# Editing a nanobody against an F5/8 type C domain

An aspartate on a strand, with hydrophobic side chains and a glutamine-bearing loop nearby, marks the nanobody's site on the F5/8 type C domain-containing protein from Terriglobia. All structures here are predictions, and every effect on binding is computed from them rather than measured.

Target sequence: MAPLFLLPESVVRSNGASAASEVESGWRSAQLTLGITEIVEQESLDLVLEGSTDGTTWLHPPLAAFPQKFYAGTTALLFELPPDPPVRFLRVRWAVNRWGRGSLEPRFGIYVVLEPIA

Starting nanobody: QVQLVESGGGLVQPGGSLRLSCAASGFTSGSYSVAWFRQAPGKEREGVSWLPDDGGRTTYVDSVKDRFTISRHNANNTVYLQMNMLKPEDTAIYYCAARSGLSSSRDIEFWFYWGQGTQVTVSS

Predicted structure:
């Protein structure tokens, strides 16, 4: 299966979520990659993968959670879909924060890619 | 499944000390970051202290720095918050929280498991 961009490269400045992506059935495990292409100093990004059966109500806890990020670079993690309920939609949801005393607003350039394995 | 239970709260005079405990079950070694949050009457829940999932650098909100110490005792799956030099403004319900992966997030939506809380009252 070709890689699916759950979030195409974007600049995020505040908390948000990607649009829901409907996913094919027939896989249980996947790699999720977070790429961070831009940052400002003294900021953090929290990003999680959420699953849904209907594209509007999102399951708890998230299917995967990246370590909190402070720097540019890429991170990959592996996750499995729960056997029940059957997940048909995925999105990413994030929070950004500015930690320093500077006047700059938070800013992350990011993308998120899903690659089913099996 | 992860369950968290806080204990050790109570009434203490200013300048006193308390040690809060957060007993975890369903926890797997090295899998979770743990944090303490607190909520004073009429205020939003705020982060207090963070212990990363790898046992690395602990962090603290400035108002409790050098007074509070977070630690983990893996043999009994318990996280502690030692609170010294307590002040009336430390009065709050204290919650332990956990999540997979490394985090010091102040955003409560990025902590996925929560205890029920334990009351700390600092009063003269």
């Amino acid at each position: 299966m070709a890689p699916l961009f759950l979030l195409p490269e974007s600049v995020v400045r505040s908390n948000g979520a990607s649009a829901a992506s409907e996913v094919e059935s027939g896989w249980r495990s996947a790699q999720l990659t977070l790429g961070i292409t831009e940052i400002v100093e003294q900021e953090s990004l929290d990003l999680v993968l959420e699953g849904s059966t209907d594209g509007t109500t999102w399951l708890h806890p998230p299917l995967a959670a990246f370590p909190q990020k402070f720097y540019a670079g890429t991170t990959a993690l592996l996750f499995e879909l729960p056997p029940d309920p059957p997940v048909r939609f995925l999105r990413v949801r994030w929070a950004v924060n500015r930690w320093g005393r500077g006047s700059l607003e938070p800013r992350f350039g990011i993308y998120v890619v899903l690659e089913p394995i099996a | 499944q992860v369950q968290l239970v806080e204990s050790g709260g109570g009434l203490v005079q200013p300048g006193g000390s308390l040690r809060l405990s957060c007993a975890a079950s369903g926890f797997t070694s090295g899998s979770y970051s743990v944090a303490w949050f607190r909520q004073a009457p009429g205020k939003e829940r705020e982060g207090v202290s963070w212990l990363p999932d790898d046992g690395g650098r602990t962090t603290y909100v400035d108002s409790v720095k050098d007074r509070f110490t977070i630690s983990r005792h893996n043999a009994n799956n318990t996280v502690y918050l030692q609170m010294n030099m307590l002040k009336p403004e430390d009065t709050a319900i204290y919650y332990c929280a956990a999540r997979s992966g490394l985090s010091s997030s102040r955003d409560i939506e990025f902590w996925f498991y929560w205890g029920q809380g334990t009351q700390v009252t600092v009063s003269s």

Numbering runs sequentially along each chain, not by an antibody scheme. The nanobody meets the target through CDR3, where Arg99, Ser103 and Ser105 converge on that aspartate, Asp46. Each mutant is built from and compared with the reference, the best design so far.

## 1. Phe110Arg

Phe110Arg is predicted to be severely damaging. The original ring lies against target Asp46, Val48, Arg93, Trp94 and Ala95, whereas the mutant cannot be placed reliably. A positive charge probably suits this partly hydrophobic patch poorly, especially beside Arg93.

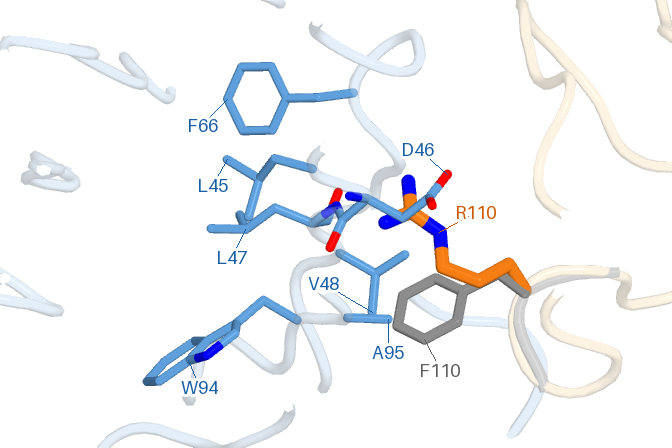
Phe110Arg is laid onto the earlier pose, with the old side chain gray, the new one orange and target residues, including Asp46, Val48 and Trp94, blue. Each close-up shows one of several predicted models, with close polar atoms joined by dashes; the text goes by what most predictions agree on, which may be fewer bonds.

## 2. Phe110Asp

With Phe110Asp, the modelled interaction gets much weaker. No dependable binding geometry emerges. Aspartate gives up the ring's broad surface and would bring a negative charge toward target Asp46, so lost packing and repulsion may both contribute.

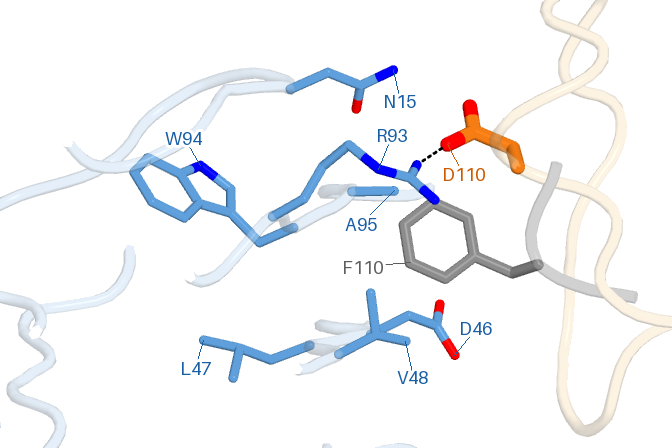
Phe110Asp is shown with target Asp46, Val48, Arg93, Trp94 and Ala95.

## 3. Ser105Asp

Ser105Asp is predicted to be highly damaging. The serine hydrogen-bonds to target Asp46, while the mutant's position on the target is uncertain. Replacing a hydroxyl donor with a carboxylate probably sets like charges against each other.

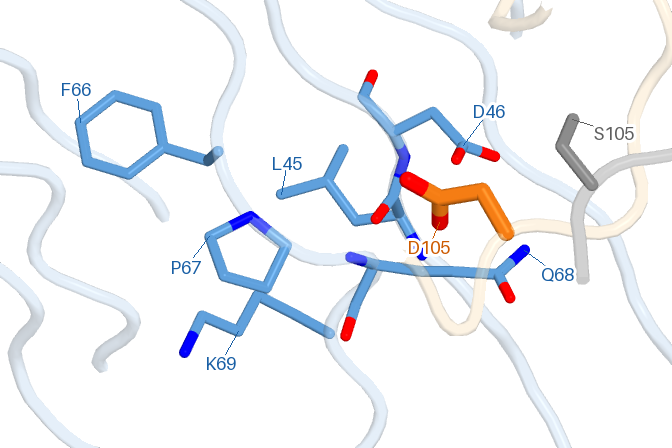
Ser105Asp is overlaid on the earlier pose near target Asp46, Phe66 and Gln68.

## 4. Ser103Tyr

The modelled interaction weakens sharply with Ser103Tyr. This serine also hydrogen-bonds to target Asp46, and the tyrosine version yields no trustworthy complex. Tyrosine keeps a hydroxyl, but its ring probably carries that group too far out and crowds the loop.

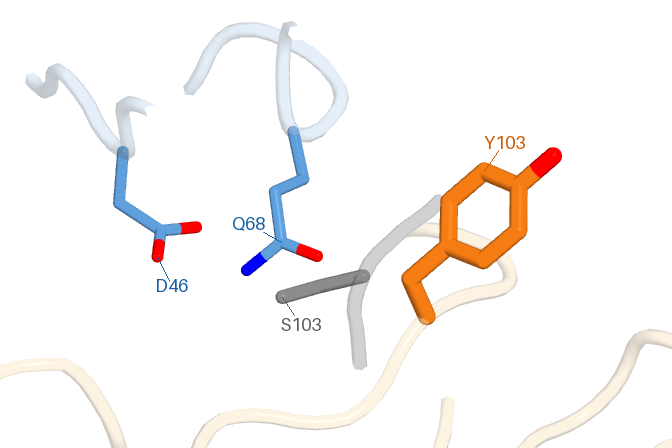
Ser103Tyr appears beside target Asp46 and Gln68.

## 5. Gly101Gln

Gly101Gln is predicted to be advantageous, and this mutant becomes the reference. Glycine makes no consistent contact, whereas glutamine rests against target Ala65 and Phe66. Binder Phe112 stops packing against target His60, but the newly covered surface appears to outweigh that loss.

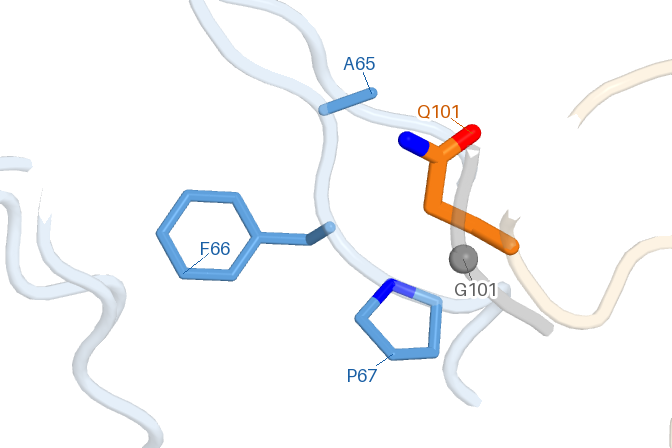
Gly101Gln is shown with target Ala65, Phe66 and Pro67.

## 6. Ser105Asp

Repeated with Gln101 in place, Ser105Asp again makes the modelled interaction far weaker. The hydroxyl that bonds to target Asp46 is gone, and the complex is again poorly defined. The added packing at position 101 apparently cannot offset the likely charge repulsion.

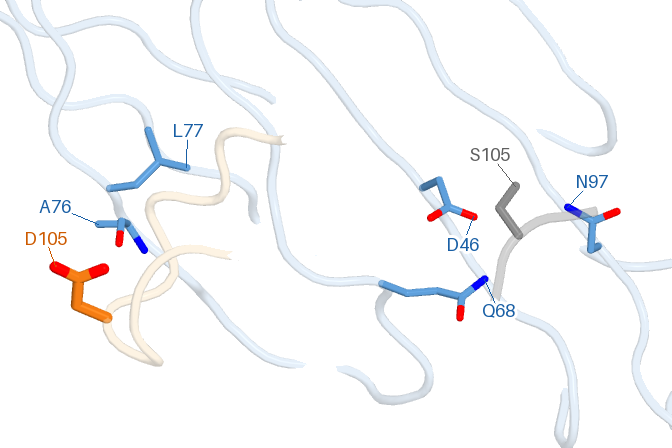
Ser105Asp is laid onto the earlier pose near target Asp46, Gln68 and Asn97.

## 7. Leu102Tyr

Leu102Tyr strengthens the modelled interaction and joins Gln101 in the reference. Both leucine and tyrosine form a backbone-to-backbone hydrogen bond with target Gln68, but tyrosine also reaches target Phe70. Contact between the aromatic side chains plausibly supplies the gain while leaving the backbone pairing intact.

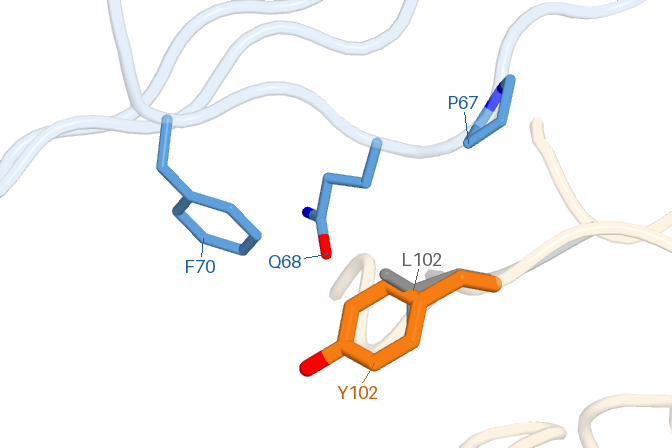
Leu102Tyr appears with target Pro67, Gln68 and Phe70.

## 8. Glu109Leu

Glu109Leu is predicted to be damaging. Glutamate forms a salt bridge with target Arg93, while leucine finds no lasting partner. Elsewhere, binder Tyr102 gains packing against target Gln68, and binder Ser103 recovers an Asp46 hydrogen bond that is not steady in the reference. These gains seem insufficient to replace the charge pair.

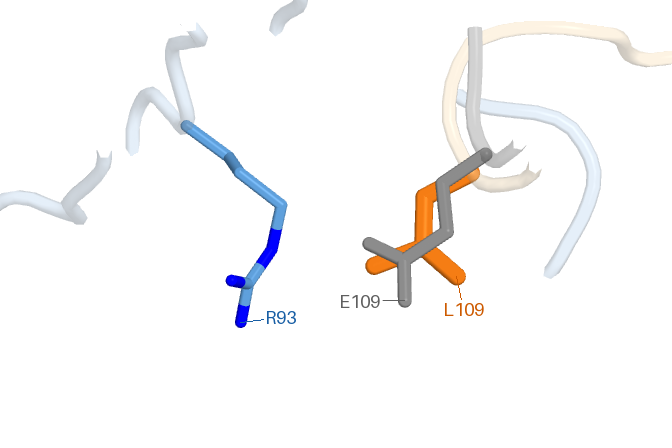
Glu109Leu is shown beside target Arg93.

## 9. Phe110Gln

Phe110Gln is predicted to be tolerated, with little change, and is not carried forward. Of the ring's packing partners, glutamine keeps target Asp46 and Ala95, and it adds a hydrogen bond to the Asp46 backbone. That bond may compensate for the smaller surface, without the charge that arginine or aspartate brings.

Binder Ser103 also takes over from Ser105 in bonding to Asp46, while binder Tyr102 and Ser104 gain contact with target Gln68.

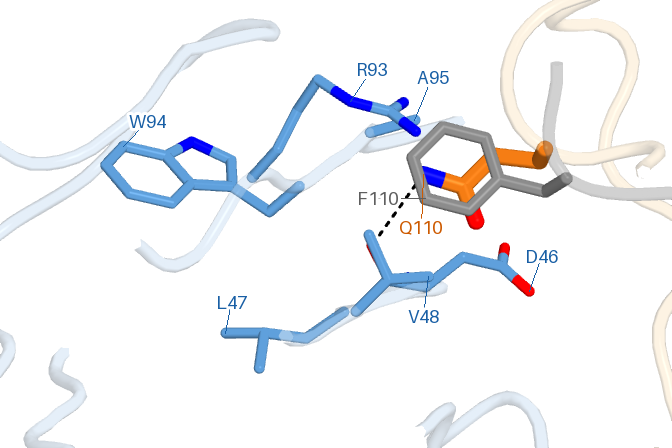
Phe110Gln appears among target Asp46, Val48, Arg93, Trp94 and Ala95.

## 10. Ser104Thr + Phe110Met + Phe112His

Ser104Thr + Phe110Met + Phe112His leaves the modelled interaction about the same, so the reference stands. Threonine keeps the backbone hydrogen bond to target Gln68, adds a side-chain bond to it and touches target Trp99. Methionine covers the same patch as Phe110. Histidine retains target Pro62 and bonds through its backbone to target His60, but gives up Val48 and Ala65.

Elsewhere, binder Tyr102 and Arg106 gain packing against target Gln68 and Trp99 respectively, and the Asp46 bond again moves from binder Ser105 to Ser103. Gains and losses may cancel, but the individual effects cannot be separated.

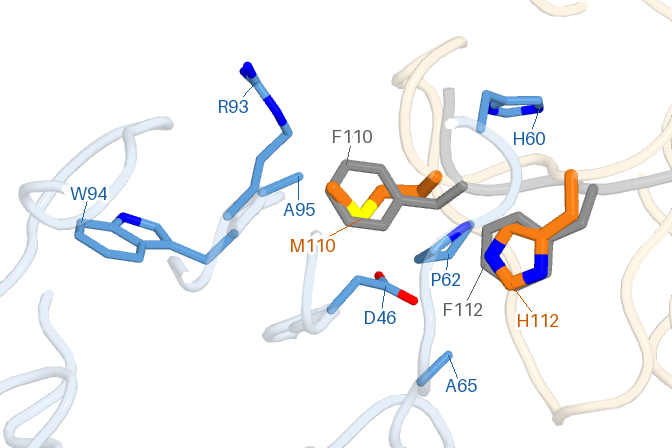
Phe110Met + Phe112His is shown with target Asp46, His60, Pro62 and Trp94.

## 11. Tyr102Ile

The modelled interaction gets weaker with Tyr102Ile. The backbone bond to target Gln68 survives, but the Phe70 contact disappears. Although binder Ser103 gains a bond to target Asp46 and binder Arg106 meets target Trp99, the result supports the inference that position 102 benefits from an aromatic side chain able to reach Phe70.

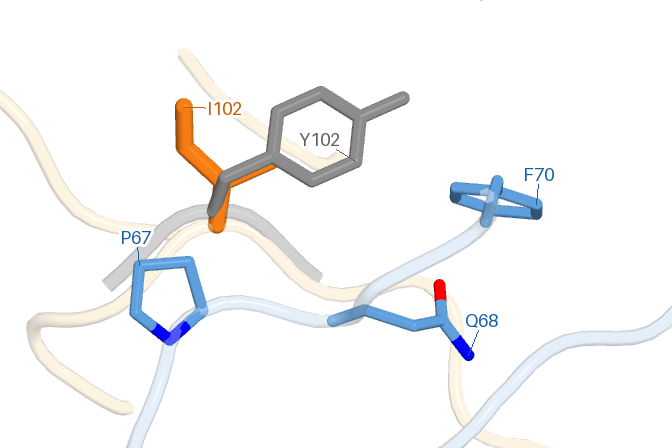
Tyr102Ile appears with target Pro67, Gln68 and Phe70.

## 12. Ser104Ile + Glu109Asp + Phe110Gln

Ser104Ile + Glu109Asp + Phe110Gln is predicted to be advantageous, and all three edits enter the reference. Isoleucine keeps the backbone bond to target Gln68 and leans on target Trp99. Asp109 trades the salt bridge with target Arg93 for a hydrogen bond from its own backbone. Gln110 makes the same contacts as in mutant 9.

Binder Arg106 gains a backbone bond to target Asn97, binder Tyr102 settles against Gln68, and binder Ser103 replaces Ser105 in bonding to Asp46. Phe110Gln alone is neutral, so the gain presumably needs one or both of the other edits, possibly in concert with it.

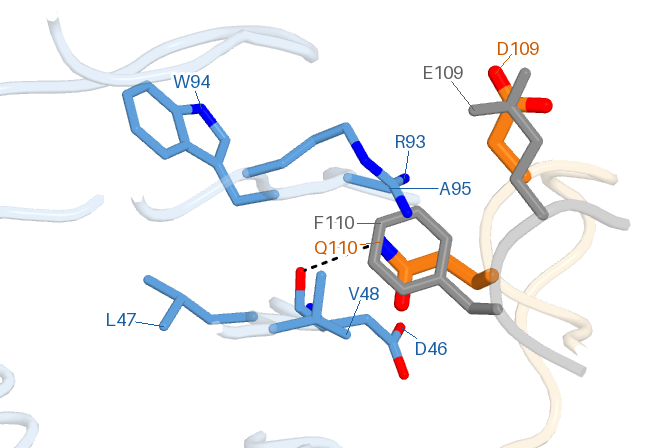
Glu109Asp + Phe110Gln is shown with target Asp46, Arg93, Trp94 and Ala95.

## 13. Ser105Gly

Ser105Gly is predicted to be severely damaging. In the reference, the serine only grazes target Asp46, Gln68, Ala95 and Asn97, yet without it the nanobody has no reliable placement. Such faint contacts do not explain the loss; glycine may leave the loop too flexible.

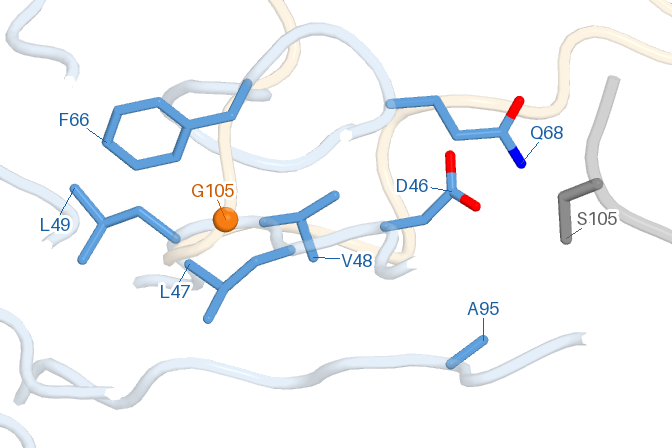
Ser105Gly is overlaid on the earlier pose near target Asp46, Gln68 and Ala95.

## 14. Ile104Thr

Ile104Thr makes the modelled interaction much weaker. Threonine holds neither the backbone bond to target Gln68 nor the packing against Trp99, although binder Asp109 gains a salt bridge with target Arg93. Because threonine does engage Gln68 and Trp99 in mutant 10, the preference for the larger, more hydrophobic isoleucine probably depends on the surrounding loop sequence.

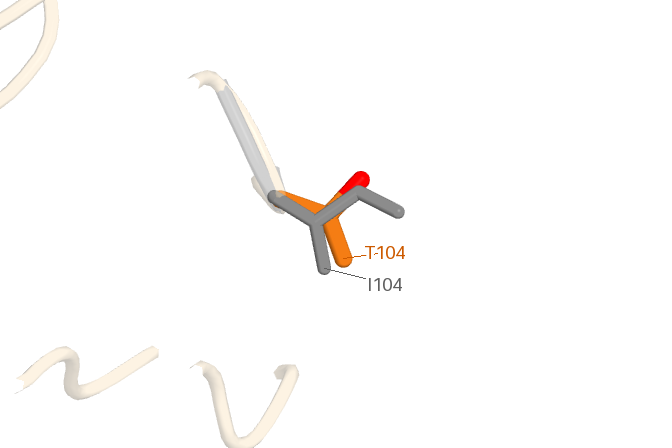
Ile104Thr is shown with the old binder laid onto the new pose and no target residue near enough to draw.

## 15. Ser103Asn

Ser103Asn is predicted to be highly damaging. Asparagine still hydrogen-bonds to target Asp46 and even adds contact with Gln68, so its own contacts do not account for the result. However, binder Arg106 loses its hydrogen bonds to target Asn97 and the Arg98 backbone, suggesting that extra bulk at position 103 displaces the loop further along.

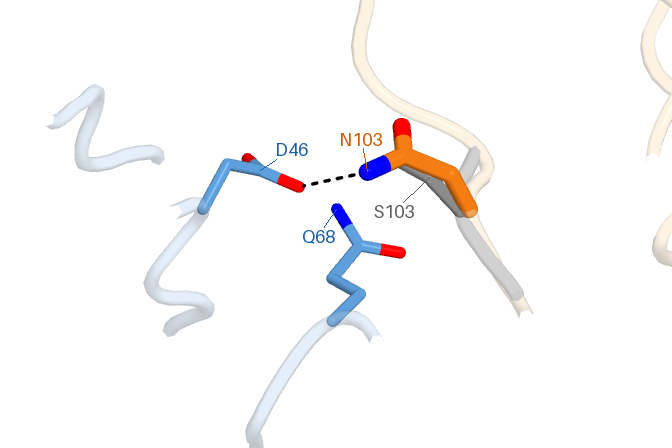
Ser103Asn appears beside target Asp46 and Gln68.

## 16. Arg99Ser

With Arg99Ser, the modelled interaction gets far weaker. Arginine forms a salt bridge with target Asp46 and a hydrogen bond to the backbone of target Phe66, and the mutant adopts no convincing bound arrangement. Serine has neither the charge nor the reach for these contacts, which probably anchor the loop.

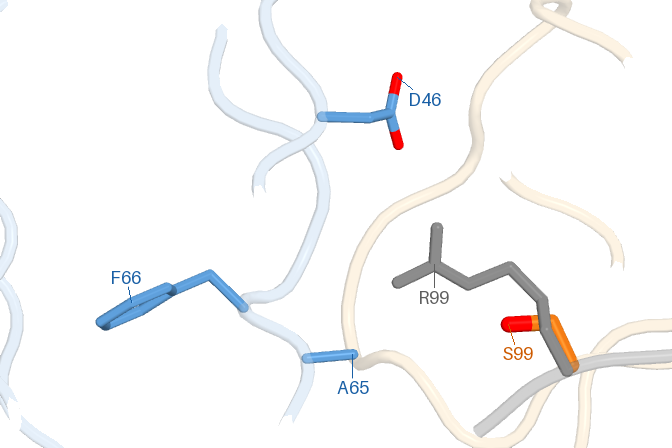
Arg99Ser is laid onto the earlier pose near target Asp46, Ala65 and Phe66.

## The final design

The best design is mutant 12, which carries Gly101Gln + Leu102Tyr + Ser104Ile + Glu109Asp + Phe110Gln. Its modelled interaction is far stronger than that of the starting nanobody, and its interface is predicted with confidence.

Final sequence: QVQLVESGGGLVQPGGSLRLSCAASGFTSGSYSVAWFRQAPGKEREGVSWLPDDGGRTTYVDSVKDRFTISRHNANNTVYLQMNMLKPEDTAIYYCAARSQYSISRDIDQWFYWGQGTQVTVSS

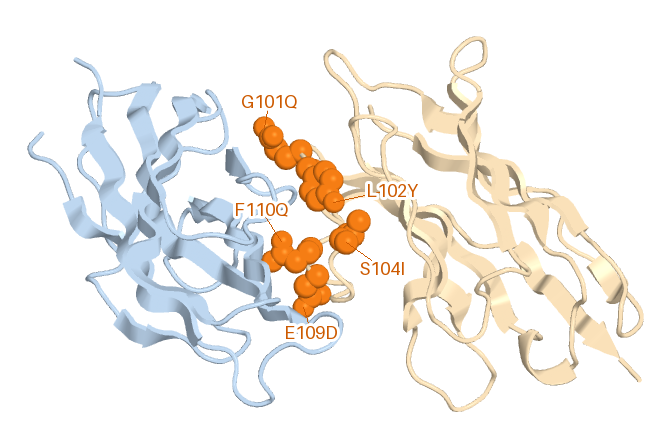
The final complex shows the target in pale blue, the binder in pale orange and the side chains that differ from the start as orange spheres.

## What this target wants from a binder

The predictions favor a CDR3 organized around target Asp46, with arginine at binder position 99 for the salt bridge and a small hydroxyl donor, serine, at 103. Serine is also preferred at 105, perhaps for loop shape. Position 110 accepts uncharged side chains: phenylalanine, glutamine or, in the one combination tried, methionine.

Around this polar centre, the predictions favor added packing: binder Gln101 against target Phe66 and Pro67, aromatic Tyr102 against target Phe70 and, in the final loop, hydrophobic Ile104 against target Trp99. An acidic residue suits position 109, near target Arg93. The final interface also includes binder Arg106 along target Asn97 to Trp99, Asp107 at target Asn15, and Phe112 and Tyr113 on the target's His60 to Pro62 loop, though none of these is tested alone.

The predictions argue against a charge at 110, aspartate or glycine at 105, larger side chains at 103, aliphatic residues at 102 or 109, threonine at 104 in the final loop, and removal of Arg99.